The surface covered by this 67-residue minibinder, on nitrogen fixation nifHD region GlnB-like protein 1 from Methanothermobacter marburgensis, combines an exposed strand edge, a loop rich in hydrophobic and aromatic residues, and scattered charges. The structures and outcomes below are computed, so they are plausible predictions that no experiment has checked.

Target sequence: MKMIRAIIRPEKSEEVADALDDAGFPALTKIDVIGRGKQKGIRFDEIYYDEIPKTMMLIVVDDADAERVVLVISESGYTGKIGDGKIFISPVENAYTVRTREEGL

Starting binder: GAYRGLSKEEVFAILAEVDRIYEILEALGEGDDPALRKRLEKRLISYYKMFRAAMPGKERVYYDDGQ

Predicted starting complex, target first:
Amino acid sequence: MKMIRAIIRPEKSEEVADALDDAGFPALTKIDVIGRGKQKGIRFDEIYYDEIPKTMMLIVVDDADAERVVLVISESGYTGKIGDGKIFISPVENAYTVRTREEGL
Amino acid sequence: GAYRGLSKEEVFAILAEVDRIYEILEALGEGDDPALRKRLEKRLISYYKMFRAAMPGKERVYYDDGQ
């Protein structure tokens, strides 16, 4: 299993979620965050201004699906401009459903 | 419901304006039109202050999209 953490533009959030649902990945978590990518910040009066709203999406998929999920997110979240975001992939050893205590996805 | 004092539509409009300002600044050569550069930078500061006020207590994330 892989955990996909995608930092994307908030205005793209619904489009990305819909694309994931259409591709068979409706289970996800959205987190409203504020953060910095490559954009230069601006310093004023000892305060550094460089943070803008982003959406982080968390999704766990089978190893075989990870590459396809990355492509779906990349294509649906794409503008071609700096600030499109970044996708992080990490291994997940196991998952347990809280209600049933069953292992796996 | 992610933003205090601003609607989603207002935040998305400000985000689009931030993108446009960075495009102008990227196209502007160093030393070209310093008055315009200063005005655009002051506008960015105003927008960053609005974002900070609209997102109290939100998690901060720094990601490497080119540093």
């Amino acid at each position: 299993m892989k955990m996909i953490r995608a930092i994307i533009r908030p205005e793209k959030s619904e489009e990305v979620a819909d694309a994931l649902d259409d591709a068979g990945f409706p289970a996800l978590t959205k987190i409203d965050v504020i953060g910095r990518g490559k954009q230069k910040g601006i310093r004023f009066d000892e305060i550094y201004y460089d943070e803008i709203p982003k959406t982080m999406m968390l999704i766990v998929v089978d190893d075989a699906d990870a590459e396809r999920v990355v492509l779906v997110i990349s294509e649906s979240g794409y503008t071609g401009k700096i600030g499109d975001g970044k996708i992080f992939i990490s291994p997940v050893e196991n998952a347990y459903t809280v209600r049933t205590r069953e292992e796996g996805l | 419901g992610a933003y205090r004092g601003l609607s989603k539509e207002e935040v998305f409009a400000i985000l689009a304006e931030v993108d446009r300002i960075y495009e102008i600044l990227e196209a502007l050569g160093e030393g070209d039109d310093p008055a315009l550069r200063k005005r655009l930078e002051k506008r960015l500061i105003s927008y960053y202050k609005m974002f900070r006020a609209a997102m109290p207590g939100k998690e901060r994330v720094y990601y490497d999209d080119g540093q």

The binder lays two helices against the target and pairs a short strand with the backbone of target Ile34 and Arg36. Each candidate is compared with the parent, the best design so far.

Problem 1. Binder Tyr22, in the first helix, contacts target Gln39 and hydrogen-bonds to the Lys40 backbone, while binder Gly66, in the tail, has no stable partner. What do p.Tyr22Lys and p.Gly66Ser do together?

Solution. Predicted binding is slightly improved, and both edits are carried forward. Lys22 only grazes target Gln39, while Ser66 meets target Lys38. The tail contact may outweigh the lost hydrogen bond, but neither edit can be credited alone.

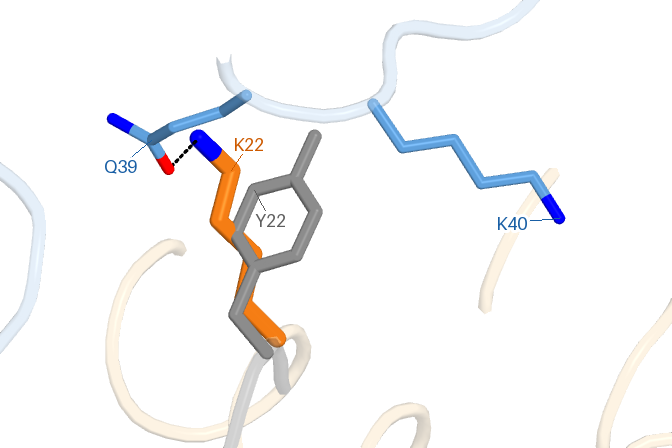
The p.Tyr22Lys edit near target Gln39 and Lys40, with the old side chain gray, the new one orange and target residues blue. Each close-up shows one of several predicted models, with close polar atoms joined by dashes; the description keeps to bonds found in a majority of the models.

Problem 2. Binder Lys22 just reaches target Gln39. How does p.Lys22Arg compare?

Solution. It ranks about level, so the parent stays. Arginine keeps the positive charge and merely brushes target Gln39 and Lys40, probably too lightly to matter.

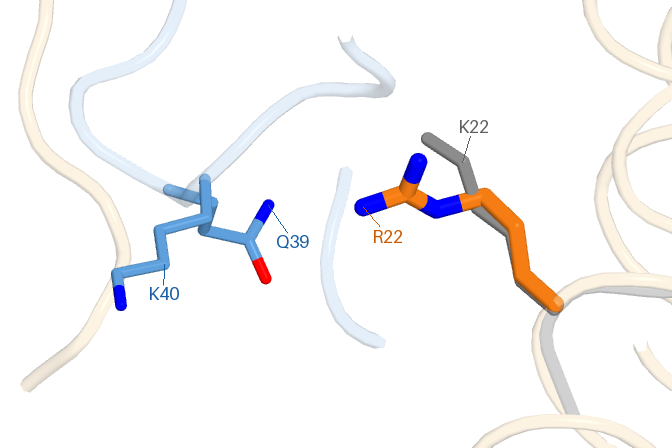
The p.Lys22Arg edit near target Gln39 and Lys40.

Problem 3. In the binder's tail, Asp64 hydrogen-bonds through its backbone to target Lys86. What follows from p.Asp64Phe?

Solution. The candidate ranks worse and is dropped. The backbone bond survives, but binder Val61 loses contact with target Ile7. An acidic side chain may suit the neighborhood of target Lys38 and Lys86 better than a bulky ring.

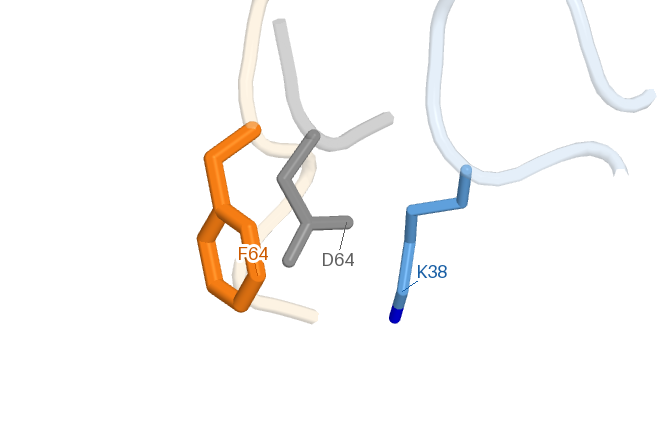
The p.Asp64Phe edit near target Lys38.

Problem 4. Binder Ile45, in the second helix, rests against target Ile42 and Phe44. Does p.Ile45Val matter?

Solution. Predicted binding is essentially unchanged, and the parent remains. Valine keeps both partners and adds target Tyr49, suggesting that either branched hydrophobic residue suits this patch.

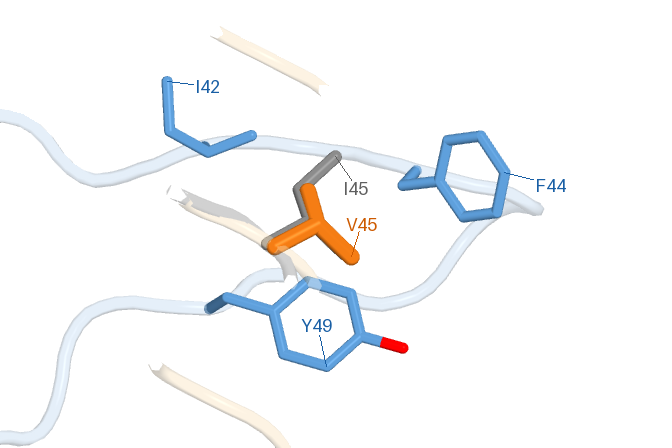
The p.Ile45Val edit with target Ile42, Phe44 and Tyr49.

Problem 5. Just before the binder's strand, Glu59 shares a backbone hydrogen bond with target Ile34. How does p.Glu59Val fare?

Solution. Predicted binding is reduced, so Glu59 stays. Valine keeps the bond and touches target Val33, but contacts elsewhere with target Pro53, Lys81 and Asp50 are lost. The local contacts do not explain the decline.

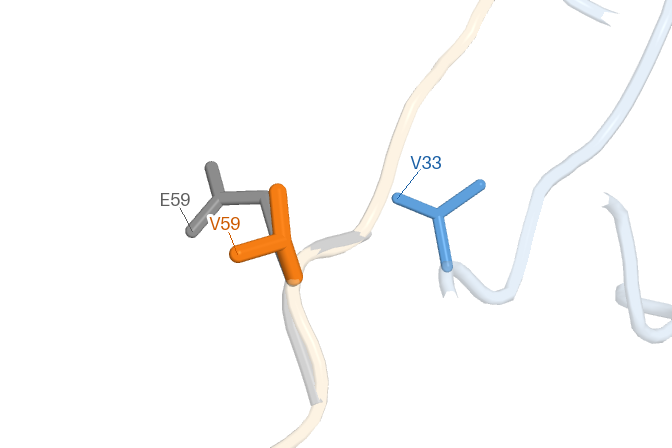
The p.Glu59Val edit beside target Val33.

Problem 6. Binder Glu23, in the first helix, forms a salt bridge with target Lys81, and binder Lys58, in a loop, touches target Asp32. What comes of p.Glu23Asp with p.Lys58Val?

Solution. The ranking hardly moves, and neither edit is kept. The shorter Asp23 preserves the bridge, while Val58 contacts target Val33 and Ile34. The edits could each be neutral or could cancel.

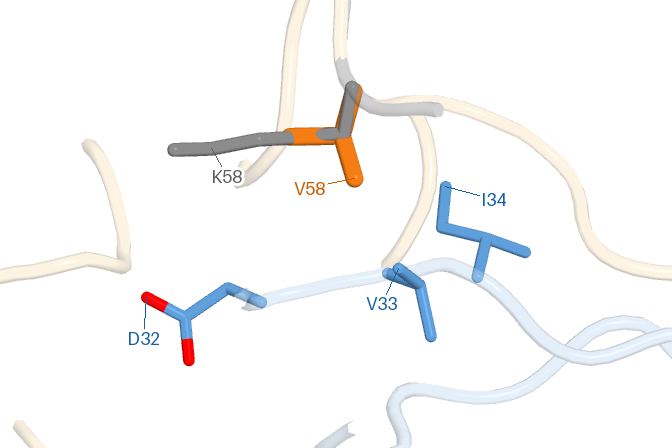
The p.Lys58Val edit with target Asp32, Val33 and Ile34.

Problem 7. With binder Lys58 against target Asp32, what does p.Lys58His do?

Solution. Predicted binding is about the same, leaving the parent in place. Histidine also lies against Asp32, so it probably fills much the same role.

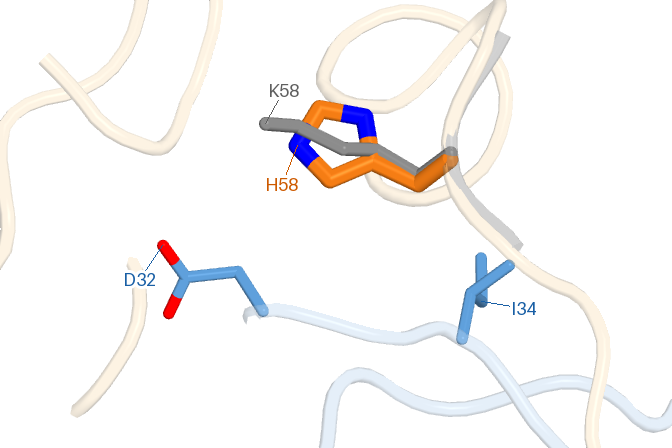
The p.Lys58His edit near target Asp32 and Ile34.

Problem 8. Binder Lys49, in the second helix, leans on target Tyr49. How does p.Lys49Ile rank?

Solution. It roughly ties with the parent and is not adopted. Isoleucine meets the same ring, presumably replacing the nonpolar part of lysine's chain.

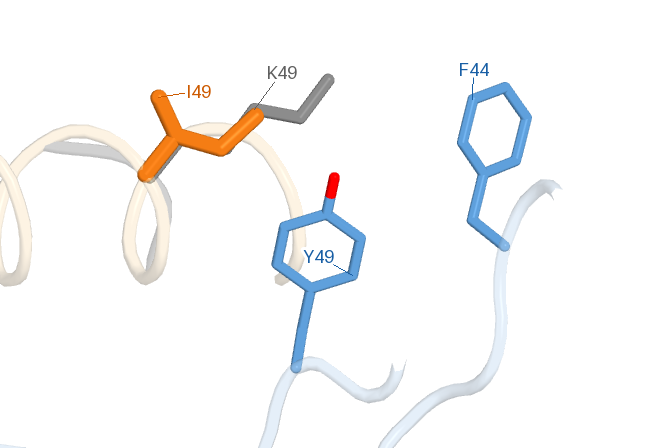
The p.Lys49Ile edit near target Phe44 and Tyr49.

Problem 9. Binder Ser66 contacts target Lys38. What is the effect of p.Ser66Tyr?

Solution. This candidate ranks worse, and serine stays. Tyrosine gives up Lys38 and only skims target Lys86, suggesting that the large ring cannot settle where serine does.

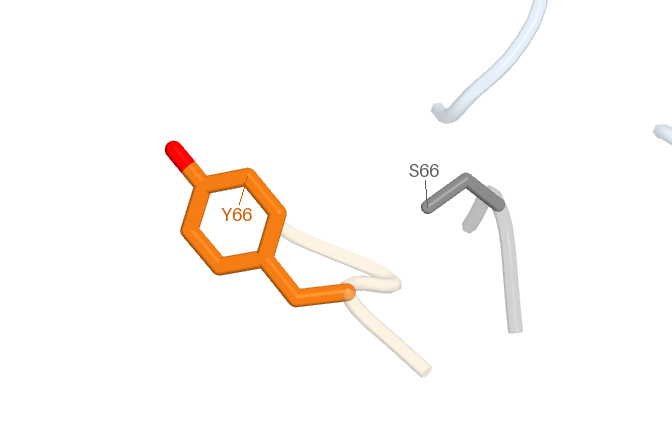
The p.Ser66Tyr edit, with the old binder overlaid on the new pose and no target residue close enough to draw.

Problem 10. Binder Tyr3, in the opening loop, touches target Pro53. Binder Asp19, in the first helix, forms a salt bridge with target Arg9 near the like-charged Glu11. What happens with p.Tyr3Met and p.Asp19Trp?

Solution. Together they reduce predicted binding and are discarded. Met3 scarcely reaches Pro53, and Trp19 trades the bridge for target Ile52, Ile82 and Gly83. Either loss could be responsible.

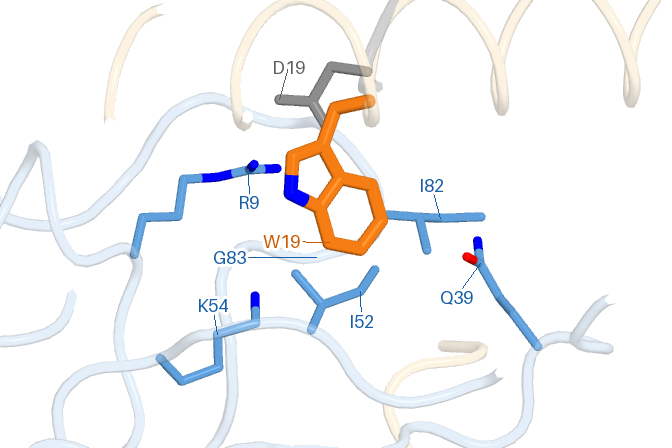
The p.Asp19Trp edit among target Arg9, Gln39, Ile52, Lys54, Ile82 and Gly83.

Problem 11. Binder Ala2, in the opening loop, touches target Asp32, while binder Asp19 pairs with target Arg9. What about p.Ala2Arg with p.Asp19Trp?

Solution. The pair ranks worse and is set aside. The Arg2 backbone hydrogen-bonds to Asp32, and Trp19 again meets target Ile52, Ile82 and Gly83. Both tryptophan candidates lose the Arg9 bridge, a plausible shared cause, although that edit is never tested alone.

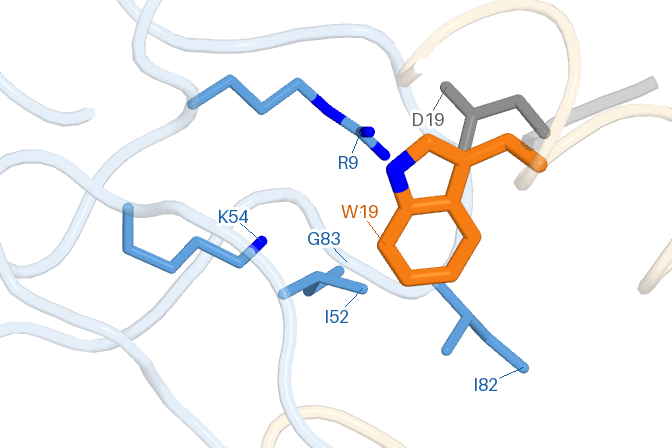
The p.Asp19Trp edit among target Arg9, Ile52, Lys54, Ile82 and Gly83.

Problem 12. Binder Lys22 makes glancing contact with target Gln39. Does p.Lys22Asn alter the ranking?

Solution. Not appreciably, and lysine is retained. Asparagine finds no lasting partner. With lysine, arginine and asparagine ranking alike, this position seems to contribute little in this parent.

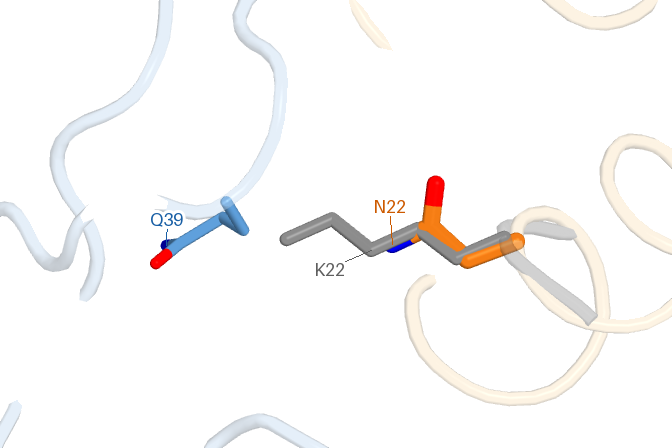
The p.Lys22Asn edit near target Gln39.

Problem 13. Binder Lys58 still sits against target Asp32. What does p.Lys58Ala bring?

Solution. Predicted binding is improved, and this candidate becomes the parent. Alanine contacts target Val33 instead. Its small methyl group may let the loop fit the strand edge more comfortably. Hydrophobicity alone seems insufficient, since valine brings no gain, albeit alongside another edit.

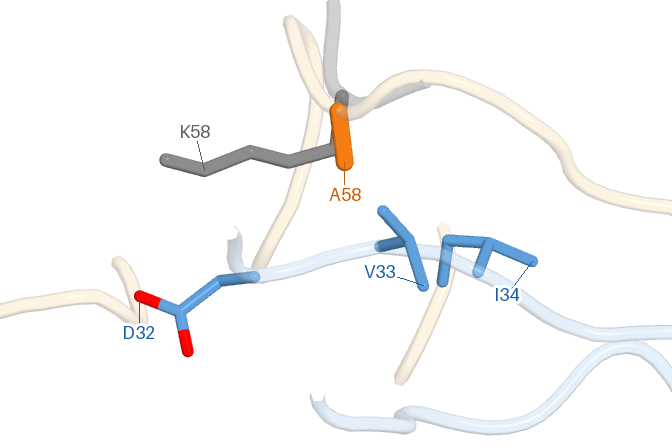
The p.Lys58Ala edit with target Asp32, Val33 and Ile34.

Problem 14. Binder Glu59 pairs its backbone with target Ile34. How does p.Glu59Pro fare?

Solution. Predicted binding is practically unchanged, and the parent stands. Proline touches target Val33 and keeps the bond, presumably through its carbonyl, since it lacks an amide hydrogen. Valine makes the same contacts yet ranks worse, so backbone shape or the different parent may matter.

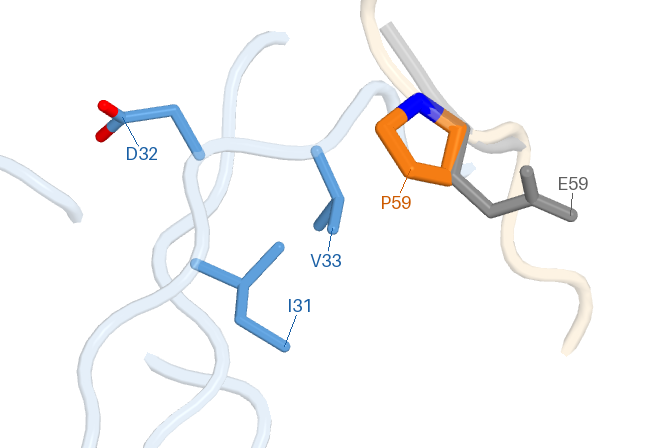
The p.Glu59Pro edit near target Ile31, Asp32 and Val33.

Problem 15. Binder Tyr48, in the second helix, lies against target Tyr49, Asp50 and Ile52. What results from p.Tyr48Ser?

Solution. The candidate ranks about even and is not kept. Serine hydrogen-bonds to the backbone of the target's Tyr48, Tyr49 and Glu51. These polar contacts, with some rearrangement of the target loop, may compensate for the missing ring.

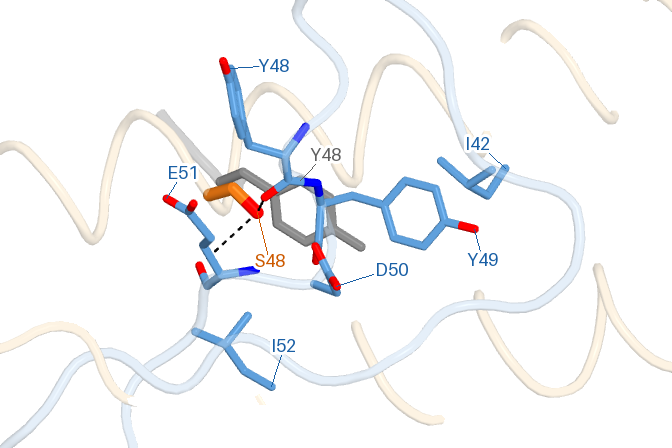
The p.Tyr48Ser edit among target Ile42, Tyr48, Tyr49, Asp50, Glu51 and Ile52.

Problem 16. Binder Lys38, in the second helix, touches target Phe44. Binder Tyr63, just past the strand, contacts target Ile7, Gly35, Gly85, Lys86 and Phe88 and pairs backbones with Arg36. How do p.Lys38Val and p.Tyr63Asp rank?

Solution. They rank worse, so the parent is retained. Val38 has no stable partner. Asp63 keeps target Ile7 and Arg36, adding a hydrogen bond to Gly37 and a salt bridge with Lys54, but loses tyrosine's other contacts. Lost aromatic packing is a likely cost, though the two edits cannot be separated.

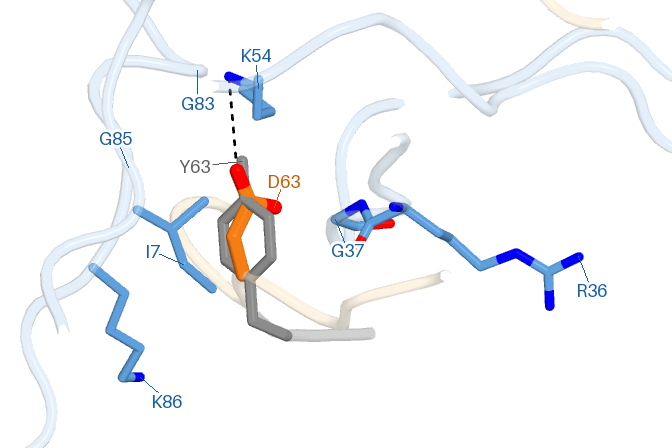
The p.Tyr63Asp edit among target Ile7, Arg36, Gly37, Lys54, Gly83, Gly85 and Lys86.

Problem 17. Gly1, at the binder's amino terminus, makes no persistent target contact. What does p.Gly1Ser do?

Solution. Predicted binding is slightly improved, and the edit is kept. Serine has no persistent partner either, so the contacts leave this small gain unexplained.

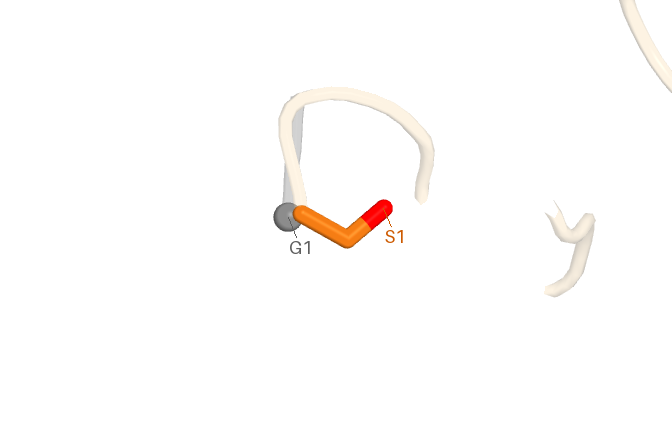
The p.Gly1Ser edit, with no target residue close enough to draw.

The best design overall carries p.Gly1Ser, p.Tyr22Lys, p.Lys58Ala and p.Gly66Ser. It ranks far better than the start, and its interface is predicted with moderate confidence. In this model, binder Lys22 forms a salt bridge with target Asp50, and binder Ala58 rests on target Ile34.

Final binder: SAYRGLSKEEVFAILAEVDRIKEILEALGEGDDPALRKRLEKRLISYYKMFRAAMPGAERVYYDDSQ

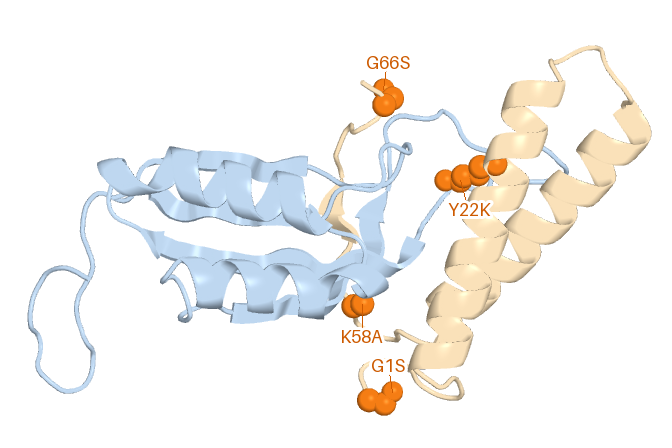
The final complex, with the target pale blue, the binder pale orange and side chains that differ from the start as orange spheres.

The predictions favor a binder whose residues 59, 61 and 63 pair their backbones with target Ile34 and Arg36. Around this pairing, the best design has a small alanine at 58, nonpolar Met55 and Val61, and an aromatic Tyr63 reaching target Ile7 and Phe88. Its helices place hydrophobic Phe12 and Leu15 on target Pro10, and Leu44 and Ile45 on the loop around target Ile42, with valine also acceptable at 45. Acidic binder residues at 19 and 23 face target Arg9 and Lys81. Binder positions 12, 15, 44, 55 and 61 are never varied, so their roles rest on modelled contacts alone.

The predictions disfavor bulky aromatics at binder positions 64 and 66, and valine at 59. Less certainly, because the edits come in pairs, they also disfavor replacing the binder's Asp19 with tryptophan or its Tyr63 with aspartate.